Mutating a minibinder against prestin

The surface of prestin that this binder covered was a patch of loops and neighbouring helices, where hydrophobic side chains lay among acidic groups and exposed backbone. The binder was a helical miniprotein of 63 residues. Every structure here was predicted and every binding outcome inferred from those structures; nothing was measured.

The target sequence: SPSYTVLGQLPDTDVYIDIDAYEEVKEIPGIKIFQINAPIYYANSDLYSSALKRKTGVNGSENIHTVILDFTQVNFMDSVGVKTLAGIVKEYGDVGIYVYLAGCSAQVVNDLTSNRFFENPALKELLFHSIHDAVLGSQVREA

The starting binder: MKENKMTPEEVAEGLKKGDYSSVLESLNPELRKLVEEKIKEYEEQGIRGGLASVVKYLMKKME

This is the structural model for those sequences.
Amino acid sequence: SPSYTVLGQLPDTDVYIDIDAYEEVKEIPGIKIFQINAPIYYANSDLYSSALKRKTGVNGSENIHTVILDFTQVNFMDSVGVKTLAGIVKEYGDVGIYVYLAGCSAQVVNDLTSNRFFENPALKELLFHSIHDAVLGSQVREA
Amino acid sequence: MKENKMTPEEVAEGLKKGDYSSVLESLNPELRKLVEEKIKEYEEQGIRGGLASVVKYLMKKME
């Protein structure tokens, strides 16, 4: 299976599923949502490239301001994965894109902590219970 | 119809600090119930940070 899946919202719900699953599923303008299906370091370049294409306006009409990473299928993270994630947050931040982490289990939060991800305490503000919470958080930020 | 005793920004700051009792006391009953549920969800994961943003959204949506 792919290392990540692009998700969209079933309109007027808190349900997020593969954008290719049904015609009714839509992406939210300005937000790119990736479900992480494999260790994060395998997905890094593909995620960055996909978000940047929209940010640079290859399409001409869209700017991505938030990337949401869905961690619900991630069972643990090692030091390499944590370092890779920190790099993604920094790289996206350097181009004006916030990265939110949704659905991290208590184990993943412990792994982030043990691997010094939260050495910068501002990074704690990137963690949301669910994808929908992260979407709401981005909307209050952009309002 | 009932007003909250704190601004969304003040509530967000309180939640970041973990001042849950004072925040909850400041909220109207409807919003208090929603925030209590959110606090529980975040505590189960061992996280706190995104909660402030979500509650700020809920306060502004309900104004």

At the outset, the binder made contact mainly through its third and fourth helices and the loop between them, with Tyr42, Ile47, Ser53 and Val54 gathered around the target's Phe128. Each mutant was made from the best binder so far, which we will call the parent sequence.

The first mutant, with aspartate in place of Gly50, was predicted to bind far less avidly than the parent sequence. This glycine in helix 4 had made a backbone-to-backbone hydrogen bond with the target's Leu127, and the mutant had no reliable placement on prestin. Such a close approach probably left little room for a charged side chain. Glycine stayed.

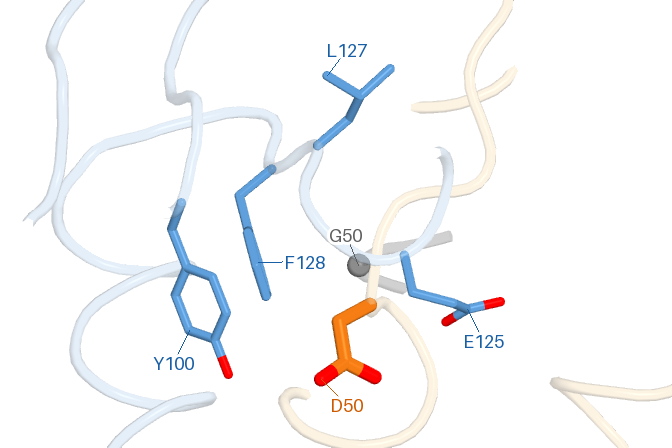
Aspartate in place of Gly50, with the old residue gray, the new one orange, and the target's Tyr100, Glu125, Leu127 and Phe128 blue. Only one of the repeated predictions is pictured each time, with dashes for its possible hydrogen bonds; the discussion ignores those that don't recur across predictions.

Alanine in place of Val11, with arginine in place of Gln45, was flagged for a predicted affinity gain. Position 11, in helix 1, had no lasting contact either way. In helix 3, the arginine gave up glutamine's hydrogen bond to the target's His129 but still lay against it, and bonded to the backbone of Gly103 as well as Cys104. Arginine's reach and multiple donors suit backbone carbonyls, though neither mutation was tested alone. Both were carried forward.

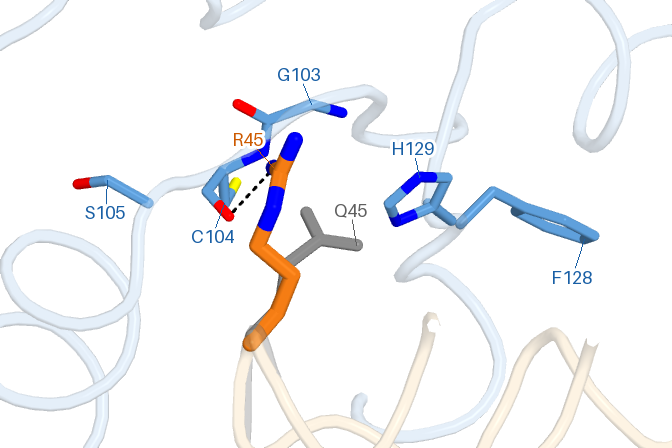
Arginine in place of Gln45, beside the target's Gly103, Cys104 and His129.

Next came tyrosine in place of Lys38, asparagine in place of Arg45 and alanine in place of Val54: predicted binding was far down, and the mutant was dropped. It could not be docked convincingly. Lys38 had formed a salt bridge with the target's Asp133, and Val54 had rested against Phe128 and Asp133, so lost charge, reach and packing may all have contributed.

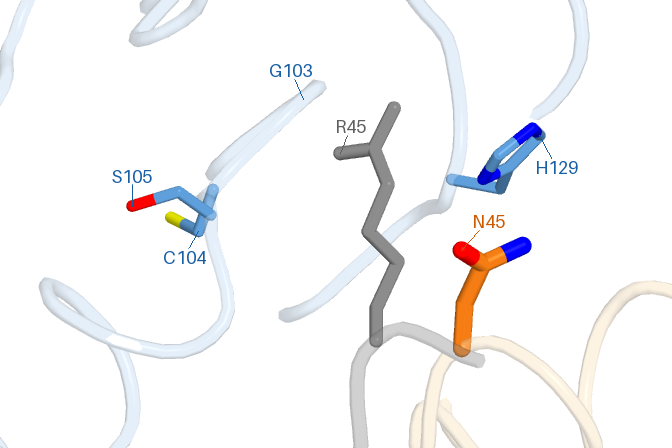
Asparagine in place of Arg45, near the target's Gly103, Cys104 and His129.

With threonine in place of Glu41, serine in place of Ile47 and aspartate in place of Ser53, the modelled interaction lost much of its strength. The binding geometry became uncertain, and the parent sequence stood. From the loop, Ile47 had covered the target's Val109, Leu127 and Phe128, a greasy surface that serine would probably fill poorly. Aspartate may also have brought an unwelcome charge beside that phenylalanine.

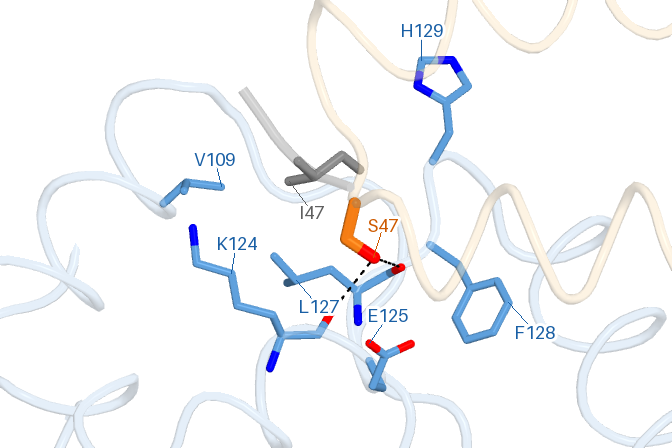
Serine in place of Ile47, with the target's Val109, Leu127 and Phe128.

With isoleucine in place of Lys16, glutamine in place of Glu41 and phenylalanine in place of Gly50, the binder was predicted to hold prestin far less firmly. No trustworthy complex emerged, and the mutant was discarded. Isoleucine could not keep Lys16's salt bridge to the target's Glu125, while phenylalanine, like aspartate earlier, plausibly crowded the backbone contact at position 50.

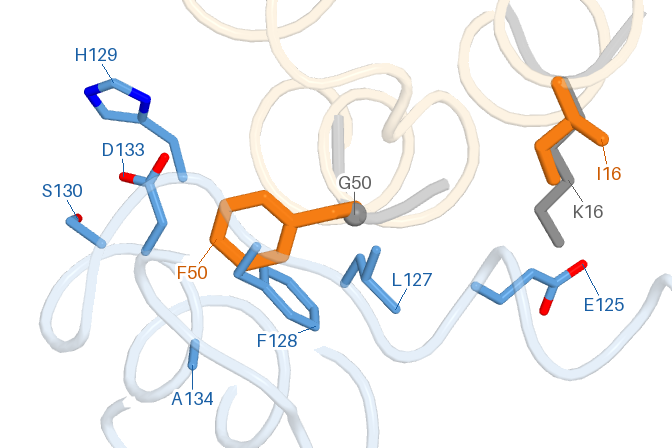
Phenylalanine in place of Gly50 and isoleucine in place of Lys16, laid onto the earlier design's pose near the target's Glu125, Leu127 and Phe128.

Glutamate in place of Tyr42, valine in place of Arg45 and arginine in place of Tyr57 gave a mutant expected to bind far less avidly. Its position on prestin was unresolved, and it was set aside. Tyr42 had lain against the target's Phe128 and His129 and hydrogen-bonded to Asp133, which glutamate might instead repel. Valine could not supply Arg45's side-chain hydrogen bonds, and the ring that had met the target's Leu136 was gone.

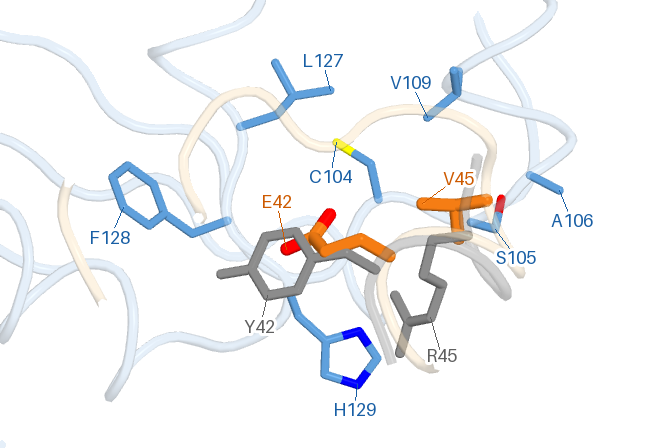
Valine in place of Arg45 and glutamate in place of Tyr42, near the target's Cys104, Phe128 and His129.

Proline in place of Arg45 was flagged for a predicted affinity loss. Proline settled against the target's Ser105, Ala106 and Val109, but the hydrogen bonds to Gly103 and Cys104 disappeared. The binder's Ile47 traded the target's Phe128 for Phe118, and fresh contacts from the binder's Lys38 and Glu41 apparently did not compensate. Arginine was retained.

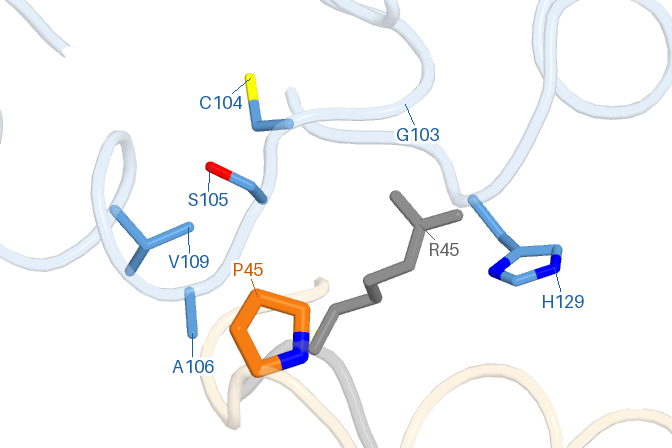
Proline in place of Arg45, with the target's Gly103, Cys104, Ser105, Ala106 and Val109.

Histidine in place of Tyr42 sent predicted binding far down, leaving no dependable arrangement of the two chains. This single mutation showed how much the model relied on the tyrosine, which was kept. The shorter histidine probably could not both cover the target's Phe128 and reach the His129 backbone and Asp133 for hydrogen bonds.

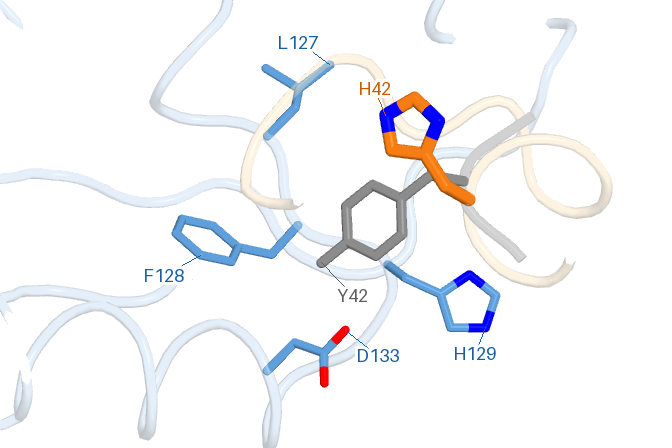
Histidine in place of Tyr42, laid onto the earlier design's pose beside the target's Phe128, His129 and Asp133.

With serine in place of Arg48, the modelled interaction gained strength over the parent sequence. Neither residue at this loop position made a persistent contact with prestin, so the contacts did not explain the gain. Serine joined the parent sequence.

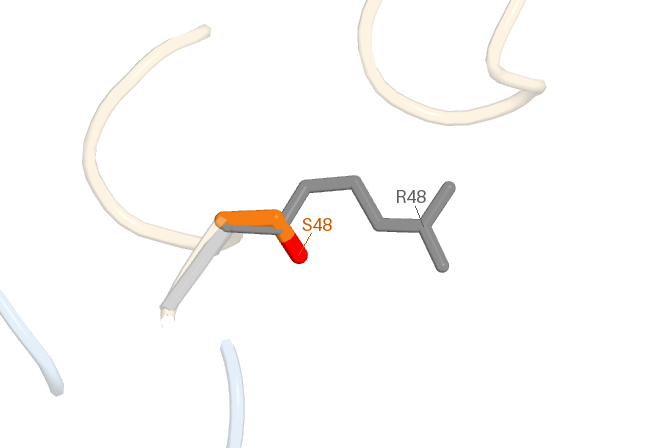
Serine in place of Arg48, with no target residue near enough to draw.

With asparagine in place of Lys16 and leucine in place of Tyr57, the binder held prestin far less firmly in the prediction. Lys16 had by now only grazed the target's Glu125, and asparagine made no regular contact. Leucine, in helix 4, met the target's Leu136 and Val140, but the binder's Lys60 lost its contact with that valine. Neither mutation was kept.

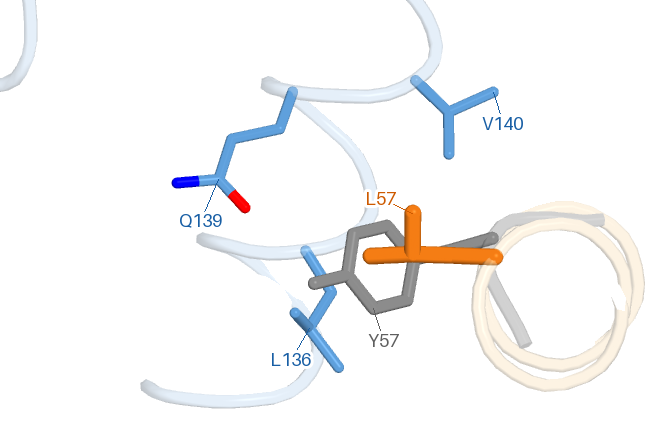
Leucine in place of Tyr57, facing the target's Leu136, Gln139 and Val140.

The mutant with isoleucine in place of Gly49 and alanine in place of Ser53 was expected to bind far less avidly, and went no further. Gly49 had skimmed the target's Lys124, Glu125 and Leu127, and Ser53 had touched Phe128. With no credible complex to inspect, one guess was that the loop needed glycine's small size or flexibility.

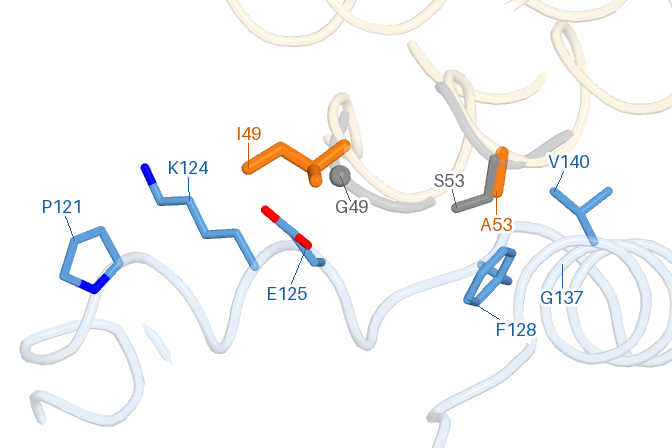
Isoleucine in place of Gly49 and alanine in place of Ser53, near the target's Lys124, Glu125 and Phe128.

Arginine in place of Lys56, paired with leucine in place of Tyr57, was flagged for a large predicted affinity loss. Leucine again reached the target's Val140, but arginine only brushed it where lysine had sat against it. The binder's Ser53 and Lys60 also lost their packing, suggesting that helix 4 sat less snugly. The parent sequence was unchanged.

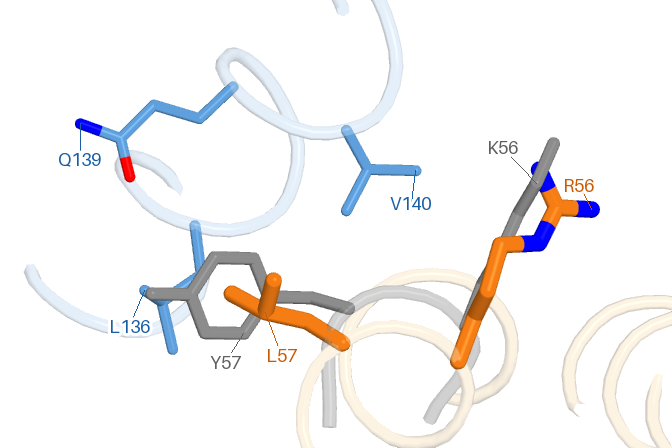
Leucine in place of Tyr57 and arginine in place of Lys56, beside the target's Leu136, Gln139 and Val140.

Then came phenylalanine in place of Tyr42, lysine in place of Glu44 and phenylalanine in place of Arg45: computed binding was far down, with no well-defined docking. Glu44 had scarcely reached the target's Ala106, whereas the other two side chains had supplied hydrogen bonds that phenylalanine cannot make. Their loss seemed the likelier cause. All three mutations were dropped.

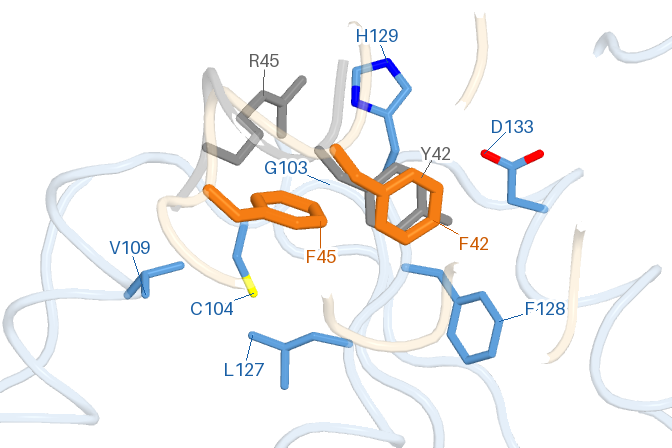
Phenylalanine in place of both Arg45 and Tyr42, near the target's Gly103, Cys104, His129 and Asp133.

With alanine in place of Ser26, methionine in place of Leu31 and proline in place of Ala52, the modelled interaction gained strength. These positions, in helices 2, 3 and 4, had no consistent contact before or after, and Ser53 actually came away from the target's Phe128. The contacts offered no explanation, although a change in the binder's own fold was possible. All three were carried forward.

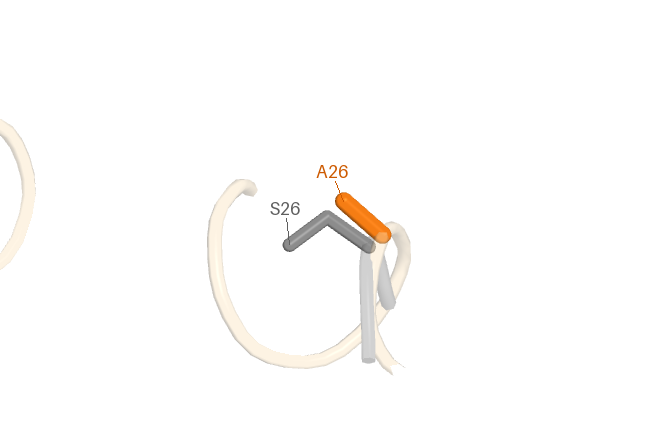
Alanine in place of Ser26, with no target residue close enough to show.

With leucine in place of Tyr57 on its own, the binder was predicted to hold prestin far less firmly. Leucine kept contact with the target's Leu136 and Val140 and even added Gln139, so touching more residues was not enough. Tyrosine's broad ring or its hydroxyl presumably offered something leucine lacked, in keeping with both earlier mutants that carried this mutation. Tyrosine stayed.

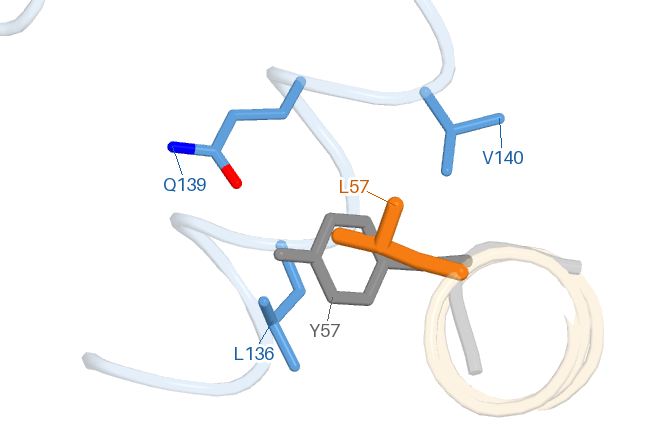
Leucine in place of Tyr57, with the target's Leu136, Gln139 and Val140.

Arginine in place of Glu41, with phenylalanine in place of Tyr42, gave a mutant expected to bind far less avidly. Arginine still lay against the target's His129 and removed a like-charge pairing with Asp133. Phenylalanine still met the target's Phe128 and His129, but lost the hydrogen bonds to the His129 backbone and Asp133. The missing hydroxyl was the natural suspect, though it was not tested separately. Neither mutation was adopted.

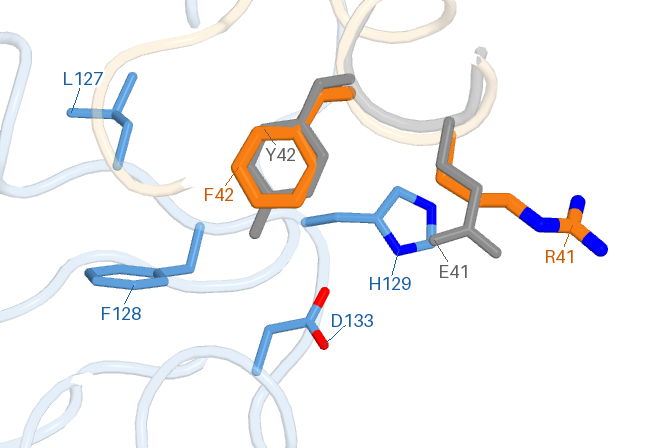
Phenylalanine in place of Tyr42 and arginine in place of Glu41, beside the target's Phe128, His129 and Asp133.

Arginine in place of Lys16, arginine in place of Gly49 and phenylalanine in place of Tyr57 were together flagged for a large predicted affinity loss. The mutant found no clear seat on prestin and was abandoned. A bulky residue at 49 may again have disturbed the loop, so this could not tell us whether Tyr57 needed its hydroxyl.

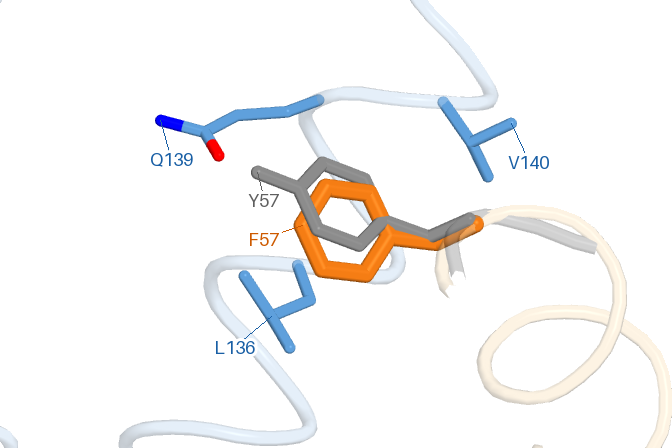
Phenylalanine in place of Tyr57, laid onto the earlier design's pose by the target's Leu136, Gln139 and Val140.

Glutamate in place of Gly46 left predicted binding about flat. The new loop side chain leaned on the target's Ala106, and the binder's Glu41 and Arg45 gained hydrogen bonds with the target's His129, but Ile47 lost touch with the target's Val109. These changes may have cancelled out, and the parent sequence was kept.

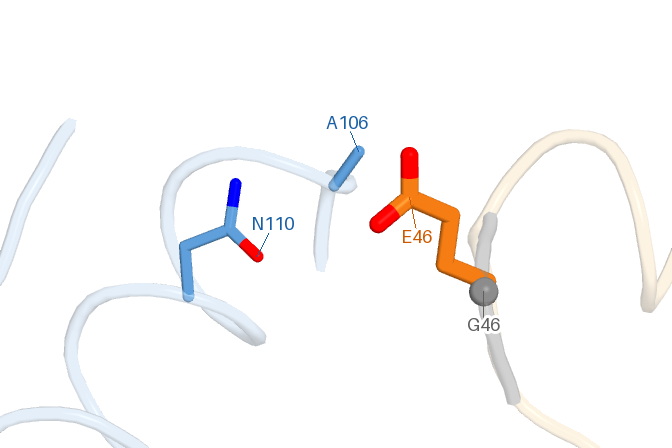
Glutamate in place of Gly46, near the target's Ala106 and Asn110.

The best design overall therefore carried Ala11, Ala26, Met31, Arg45, Ser48 and Pro52. It was predicted to bind far better than the starting binder, through a confidently modelled interface.

The final binder: MKENKMTPEEAAEGLKKGDYSSVLEALNPEMRKLVEEKIKEYEERGISGGLPSVVKYLMKKME

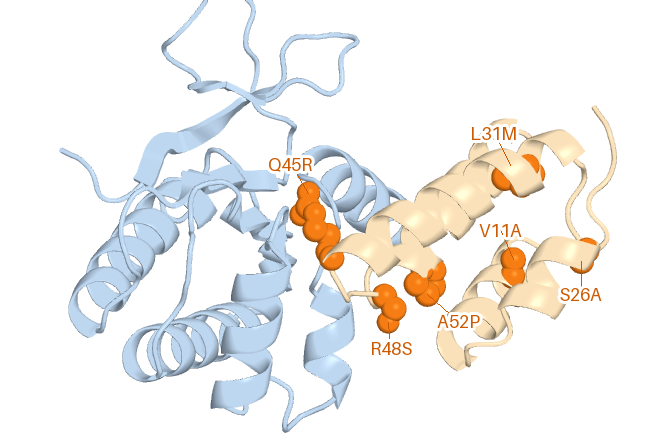
The whole final complex, with the target pale blue, the binder pale orange, and side chains that differ from the start as orange spheres.

So what did this surface want from a binder? In helix 3, the predictions favored tyrosine at 42, combining a ring against the target's Phe128 with hydrogen bonds to His129 and Asp133, and a long donor such as arginine at 45 for the target's Gly103 and Cys104 backbone. In helix 4, they favored glycine at 50, allowing a close approach to the target's Leu127, and tyrosine at 57 against its Leu136 and Val140.

Support was less direct for the binder's Lys38 salt bridge, its hydrophobic Ile47 and Val54, its small Gly49 and its Lys56, because these were changed only alongside other residues. The predictions argued against a charged or bulky residue at 50, proline at 45, leucine at 57, and giving up the hydrogen bonds at 42. They favored preserving that core while exploring positions outside the contact surface, where most of the retained mutations lay.